Review of a minibinder against a Tolumonas HAD-superfamily hydrolase

Target, a HAD-superfamily hydrolase (subfamily IA, variant 3) from Tolumonas, or possibly one domain of it: MNTSAGRKPLKAIFFDFDGTLVNSEPLHFQMWQQVLAAYGVGLTVEQYKEHYAGVPTTLNAEDMVRRFALPVPYNVISDAKKSLTRAVVASAGFPLMPAVRDILAHFSGHDLKLGIVTGAARRNVDVTLRVHALHDYFSVIVSGEDISRNKPAPDCYLLAMAQLGITPAECLTFEDTESGVRAAASAGVACLAVPTPMSAHHDFSTAEGVFASLQEASAWVDTTFLTGTK

Starting minibinder, 83 residues: MRRRKRRNMSDEEFSELLEALLEKHFSNEEDREAITNLLKVLLDLDDLEEAKSVIVVVFKMHGYPSEAMDDLLEIVEEDFEEE

Co-folded model of the target and the binder:
Amino acid sequence: MNTSAGRKPLKAIFFDFDGTLVNSEPLHFQMWQQVLAAYGVGLTVEQYKEHYAGVPTTLNAEDMVRRFALPVPYNVISDAKKSLTRAVVASAGFPLMPAVRDILAHFSGHDLKLGIVTGAARRNVDVTLRVHALHDYFSVIVSGEDISRNKPAPDCYLLAMAQLGITPAECLTFEDTESGVRAAASAGVACLAVPTPMSAHHDFSTAEGVFASLQEASAWVDTTFLTGTK
Amino acid sequence: MRRRKRRNMSDEEFSELLEALLEKHFSNEEDREAITNLLKVLLDLDDLEEAKSVIVVVFKMHGYPSEAMDDLLEIVEEDFEEE
Repeated sequence: MNTSAGRKPLKAIFFDFDGTLVNSEPLHFQMWQQVLAAYGVGLTVEQYKEHYAGVPTTLNAEDMVRRFALPVPYNVISDAKKSLTRAVVASAGFPLMPAVRDILAHFSGHDLKLGIVTGAARRNVDVTLRVHALHDYFSVIVSGEDISRNKPAPDCYLLAMAQLGITPAECLTFEDTESGVRAAASAGVACLAVPTPMSAHHDFSTAEGVFASLQEASAWVDTTFLTGTK
Repeated sequence: MRRRKRRNMSDEEFSELLEALLEKHFSNEEDREAITNLLKVLLDLDDLEEAKSVIVVVFKMHGYPSEAMDDLLEIVEEDFEEE
């Protein structure tokens, strides 16, 4: 019954970056608000969710020029948004997914090594961790530059485990996409899937479990590996 | 409005002004690196008014001092001067 009996002690937890630790949609909304504010337009969260969330920058700019009767061509708007987004990410990083700070603090209090396993560019990971004061939580960061084959190949997980000197049975990972879950499965690493609206339709059949939030997945880890004396 | 030519000052002049700005306004390494990263993005921009807008937004989001923002705006304006 209790799956913690007879398991090897958990030594490490890995996290995907995009869609698991960071959420770019609030940043995109804020950037559009700033761009449109220059033209006296107050973009509401309701307008953003209804028309613009998850939509390519150029298509958003075209719609905004028409909808708000802006006095410039759409490319002026889209270029401004792209430049502003690039500058903000370079200086402030990406915003965190809900509860990430609390979850990292929680796991770090359990004699666990934490790692990031991502296809993202290392500079974006480093800036984001530094801005949020999270860099010291992580014992390993495997980024896109470290590997020749991206997810769903297992290379990134194999490298992360090698760097920590651990086996697949001693770790687990959080992922938000099918390709990430497949990479973990190919490496023999238990994967907890936490889909986003952009990945809700993905195939998570090889995941250890599928959860509605990182908080729910983390609670499952507690019950299964960390708090079970049975 | 005619686009200004980028890099009106030499790399050495720009670096000296940047270091002076960083020493005057920013004591911690995180802020200094954030400003340095911002400058790398600004150097790729061809439009002065766009560059100024980016500076204003980034500084307000970070809560950086207005004096630091004014100094950076001045440096960027000088670098964008027309040939």

The site was largely helical, with a hydrophobic patch formed by the target's Met31, Leu84, Ala87 and Val88. Binder helix 3 covered this patch with Val54, Val57, Val58 and Met61. Binder helix 2 lay along target Arg86 to Ser91 and formed salt bridges from Glu33 to target Arg130 and from Asp44 to target Arg86.

However plausible, the structures and binding effects described here were all computed, not measured. Each candidate was made from the best design so far, called the parent, and compared with it.

1. The first candidate put alanine in place of Val57, a helix 3 residue that rested against target Gln34 and Leu84. Predicted affinity fell, and the starting design remained the parent. No reliable binding pose emerged. Alanine's single methyl group probably covered too little of the patch.

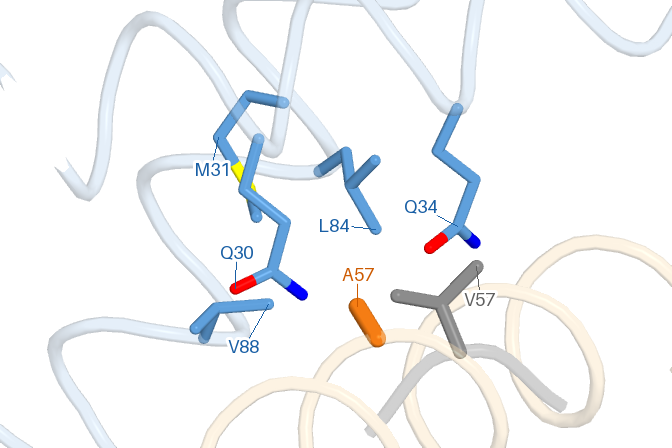
Alanine in place of binder Val57 near target Met31, Gln34 and Leu84, with the old side chain gray, the new one orange and target residues blue. Dashes in these pictures mark polar contacts in a single prediction; the text follows the consensus of the predictions, so the two can differ.

2. Leucine went in place of Val41, which touched target Arg86 and Ala87 from helix 2. The mutation was computed to be unfavorable and was dropped. The binder's placement became uncertain, possibly because the longer side chain did not fit so close to the target helix.

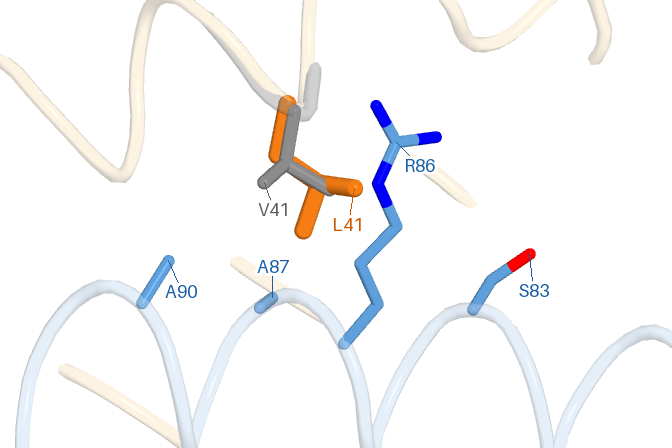
Leucine in place of binder Val41, overlaid on the parent's pose beside target Arg86, Ala87 and Ala90.

3. Asparagine in place of Asp31 removed a negative charge from a helix 2 position with no consistent target contact. This was predicted to be advantageous, and the candidate became the parent. Asn31 made no consistent contact either, but binder Asn37 and Leu38 now met target Ser91, and binder Ser53 met target Leu84. The effect seemed indirect, and the contacts did not reveal how it arose.

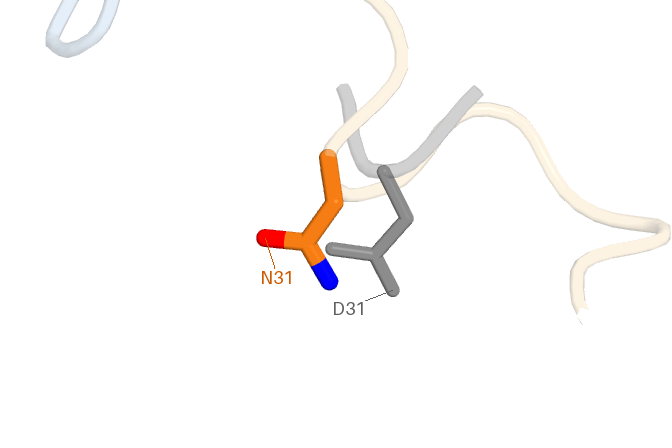
Asparagine in place of binder Asp31, with the earlier binder overlaid on the new pose and no target residue near enough to draw.

4. Lysine in place of Glu50 reversed the charge of a helix 3 residue that hydrogen-bonded to target Ser83. Predicted affinity fell, so glutamate stayed. The complex could not be modelled with confidence. A positive charge may have been poorly suited to a target helix that already carried Arg86.

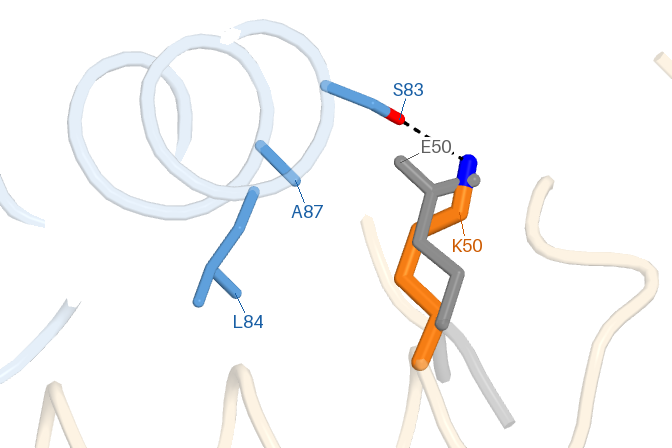
Lysine in place of binder Glu50, with target Ser83, Leu84 and Ala87.

5. This candidate carried phenylalanine in place of Leu38, which leaned on target Ser91 from helix 2. The mutation was predicted to be damaging and was not kept. With no dependable pose to inspect, crowding by the rigid ring was only a possible explanation.

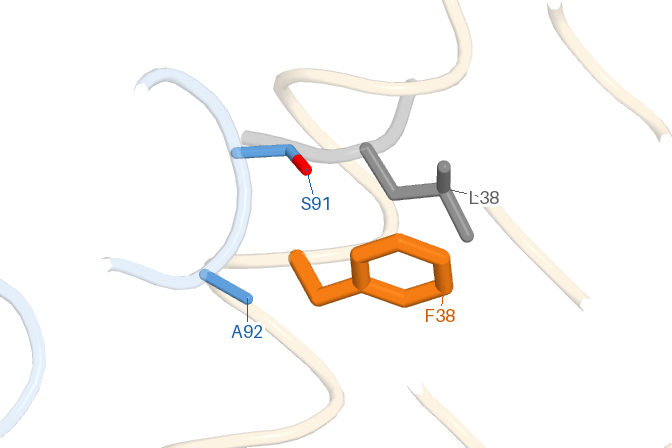
Phenylalanine in place of binder Leu38, with target Ser91 and Ala92.

6. Tryptophan in place of Asn37 came together with histidine in place of Ser53. Asn37 had touched target Ser91 and hydrogen-bonded to its backbone, while Ser53 lay against target Gln34 and Leu84. Predicted affinity fell sharply, and the parent stood. No trustworthy pose was found. Added bulk on both helices and loss of the hydrogen bond were plausible causes, but their shares could not be separated.

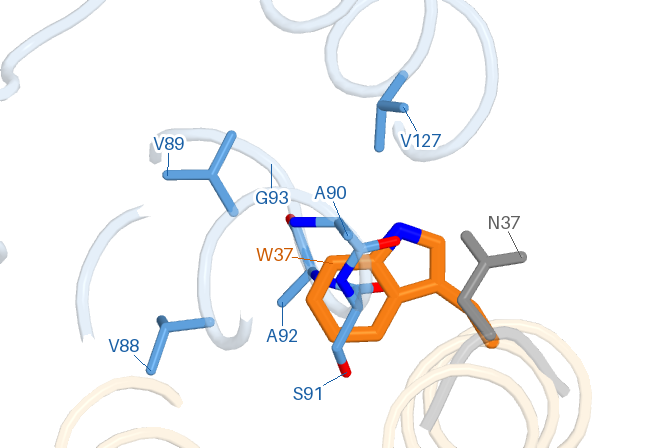
Tryptophan in place of binder Asn37, overlaid on the parent's pose near target Ala90, Ser91, Ala92 and Val127.

7. Asparagine was tried in place of Val57, which in this parent contacted target Gln30, Met31, Gln34 and Val88. The candidate was computed to be unfavorable and was set aside. Its binding geometry was unresolved. Asparagine's size was close to valine's, so the likely cost was burying a polar amide against hydrophobic side chains.

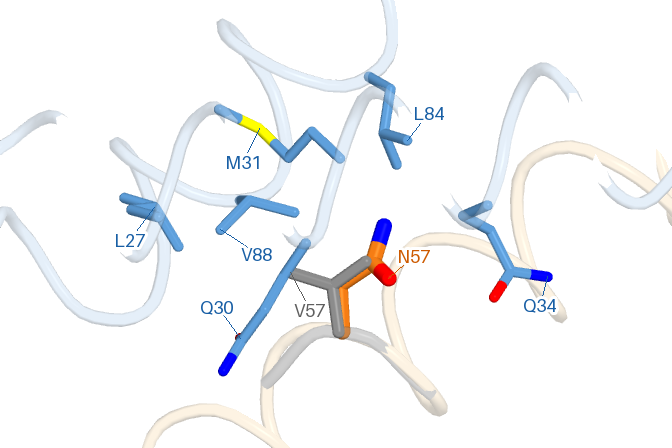
Asparagine in place of binder Val57, overlaid on the parent's pose among target Gln30, Met31, Gln34 and Val88.

8. The next candidate had aspartate in place of Glu33 and asparagine in place of Val54. Glu33 had formed the salt bridge to target Arg130 and touched target Val131, and Val54 had covered target Leu84 and Val88. The pair was predicted to be severely damaging and was discarded. The binder had no reliable placement. The shorter acid may have reached the arginine poorly, the amide may have suited the hydrophobic patch badly, or both.

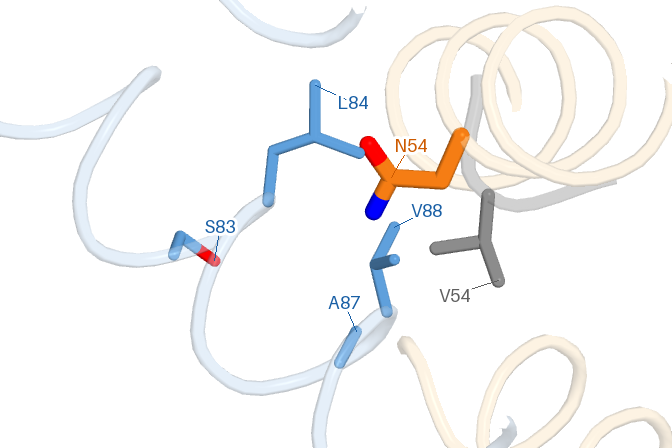
Asparagine in place of binder Val54, overlaid on the parent's pose near target Leu84, Ala87 and Val88.

9. Lysine in place of Ala34 was combined with threonine in place of Val57. Ala34 had touched target Ala92, and Val57 sat among target Gln30, Met31, Gln34 and Val88. Predicted affinity fell steeply, and neither mutation was retained. No pose was dependable. Both mutations brought polar groups to nonpolar contacts, a likely penalty, although neither was tested alone.

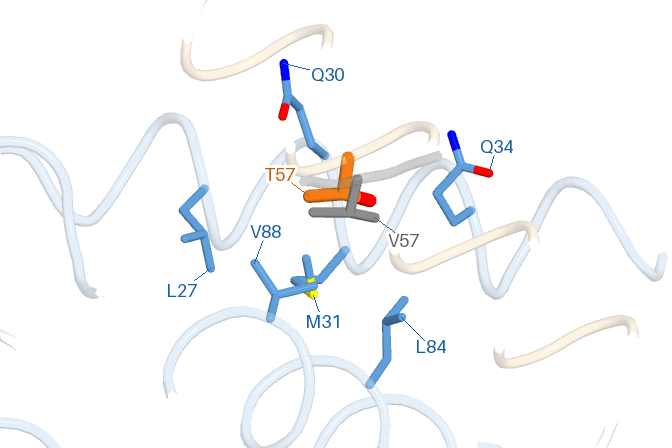
Threonine in place of binder Val57, with target Gln30, Met31, Gln34 and Val88.

10. Isoleucine went in place of both Glu50, the hydrogen-bond partner of target Ser83, and His62, which touched target Ala92. The pair was predicted to be tolerated, with no clear change, so the parent was kept. Ile50 only grazed target Ala80, Ser83 and Leu84, and Ile62 had no consistent contact. Binder Val54 gained target Ala87, while binder Val41 lost target Ser91. Neither polar side chain appeared essential, though gains and losses may have cancelled.

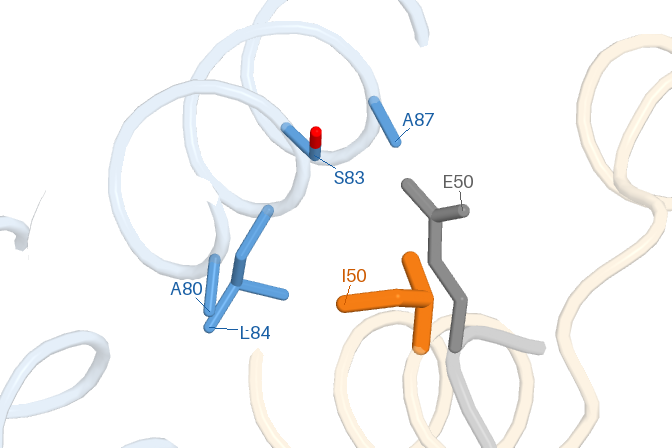
Isoleucine in place of binder Glu50, with target Ala80, Ser83, Leu84 and Ala87.

11. Leucine was put in place of Glu49, a helix 3 residue without a steady partner on the target. Predicted affinity rose, and the new parent carried Leu49 along with Asn31. The leucine brushed target Ala38. It may have extended the hydrophobic face, but with so light a contact, removal of the charge could have mattered as much.

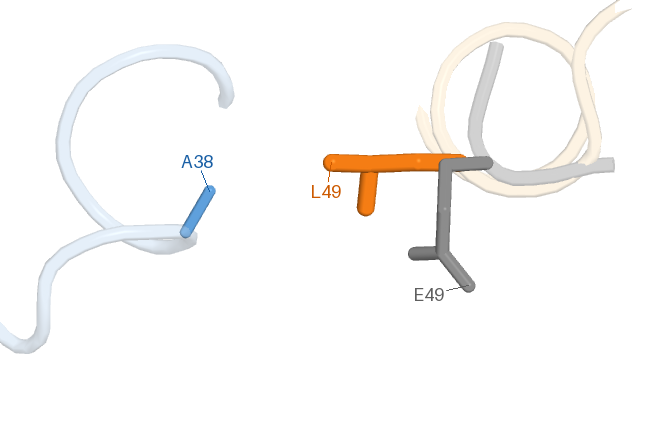
Leucine in place of binder Glu49, with target Ala38.

12. Phenylalanine in place of Leu38 was tried on this parent, where the leucine still met target Ser91. It was computed to be strongly unfavorable and was rejected. The ring kept that contact, but binder Asn37 lost its packing against target Ser91, and binder Glu33 lost target Val131. The larger residue probably disturbed the seating of helix 2, which would also account for candidate 5.

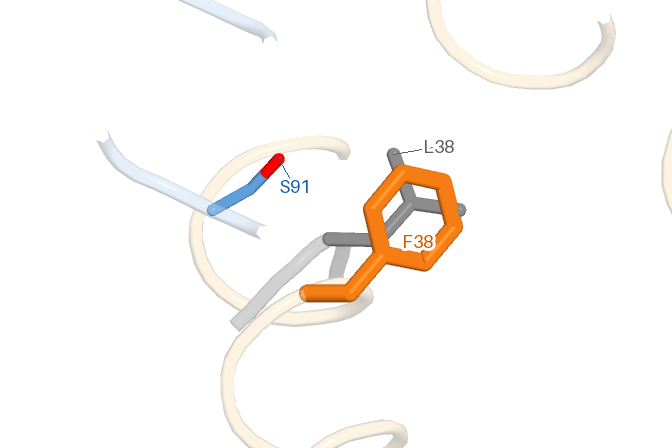
Phenylalanine in place of binder Leu38, beside target Ser91.

13. Histidine went in place of both Ser53 and Val57. The serine had contacted target Gln34 and Leu84, and the valine target Gln30, Met31, Gln34 and Val88. The combination was predicted to be highly damaging, leaving the parent unchanged. No convincing complex emerged. Two polar rings one helical turn apart may have been too bulky or too costly to bury.

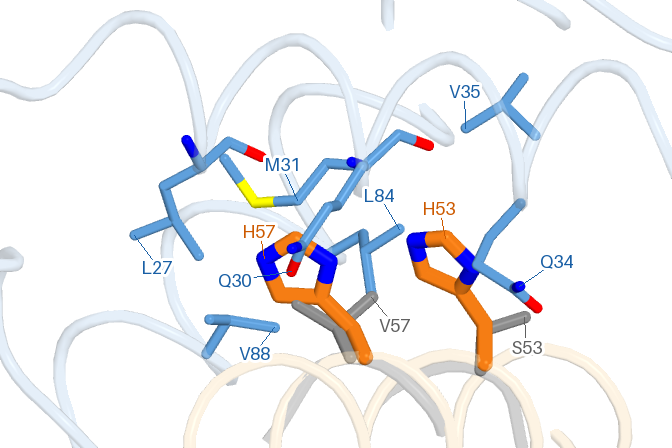
Histidines in place of binder Ser53 and Val57, overlaid on the parent's pose near target Met31, Gln34, Leu84 and Val88.

14. Valine in place of Ala34 accompanied isoleucine in place of Val57. Ala34 had rested on target Ala92 and Val131, and Val57 on target Gln30, Met31, Gln34 and Val88. The pair was computed to be favorable, and both mutations were carried forward. Each position kept its partners, Ile57 added target Leu84, and binder Lys60 reached target Gln30. Modest nonpolar growth probably filled the interface better, though neither mutation could be credited alone.

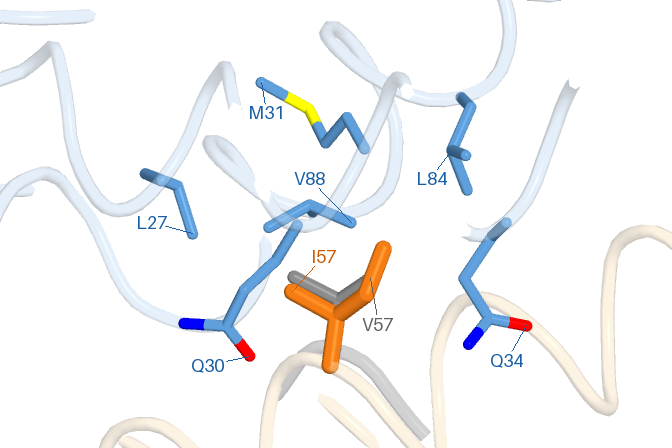
Isoleucine in place of binder Val57, with target Gln30, Met31, Gln34, Leu84 and Val88.

15. Isoleucine in place of Glu50 was paired with alanine in place of Val54. Glu50 had hydrogen-bonded to target Ser83, and Val54 had touched target Val88. Predicted affinity rose, and both mutations were kept. Ile50 settled against target Ala80, Ser83 and Leu84, Ala54 only skimmed target Leu84, Ala87 and Val88, and binder Lys60 lost target Gln30. The smaller neighbor may have let Ile50 sit closer than in candidate 10, although those designs also differed elsewhere.

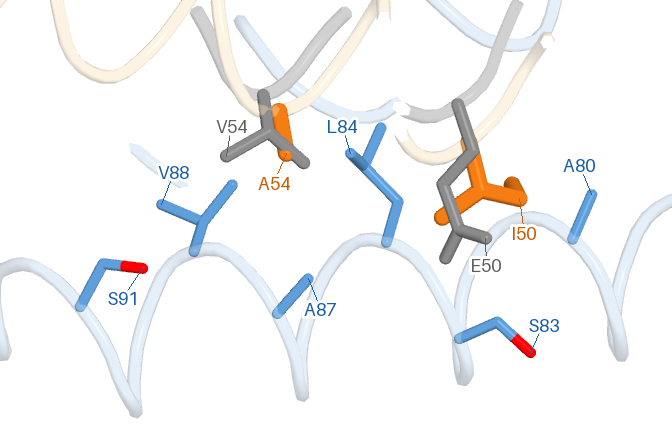
Isoleucine in place of binder Glu50 and alanine in place of binder Val54, with target Ala80, Ser83, Leu84, Ala87 and Val88.

Candidate 15 was the best design overall: MRRRKRRNMSDEEFSELLEALLEKHFSNEENREVITNLLKVLLDLDDLLIAKSAIVIVFKMHGYPSEAMDDLLEIVEEDFEEE

It differed from the start by Asn31, Val34, Leu49, Ile50, Ala54 and Ile57. It was computed to be far more favorable than the starting design, and its interface was modelled with confidence.

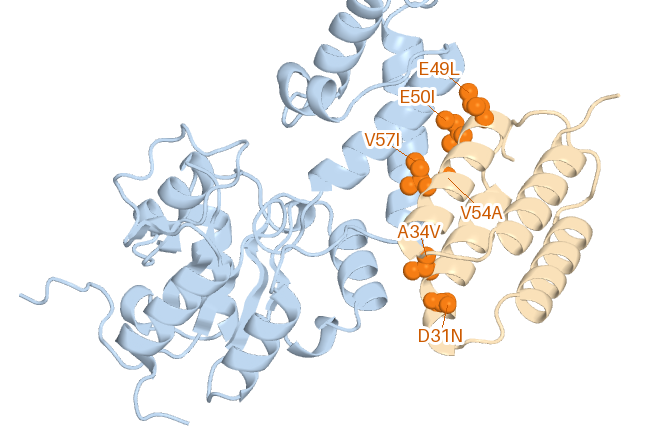
The whole final complex, with the target pale blue, the binder pale orange and side chains that differ from the start shown as orange spheres.

The predictions favored a mostly aliphatic face on binder helix 3. Ile57 lay among target Gln30, Met31, Gln34, Leu84 and Val88, Ile50 covered target Ala80, Ser83 and Leu84, and Leu49 reached target Ala38. Small residues at binder positions 53 and 54 sat between them, and the unvaried Val56, Val58 and Met61 completed the face. On helix 2, the favored design kept Glu33 for the salt bridge to target Arg130 and Asn37 for the backbone of target Ser91, with valines at 34 and 41, leucine at 38 and a neutral Asn31 outside the contact surface.

The predictions disfavored alanine or a polar residue at binder position 57, lysine at 50, phenylalanine at 38 and leucine at 41. On the weaker evidence of paired mutations, they also argued against a shorter acid at 33, lysine at 34, rings at 37 or 53, and an amide at 54.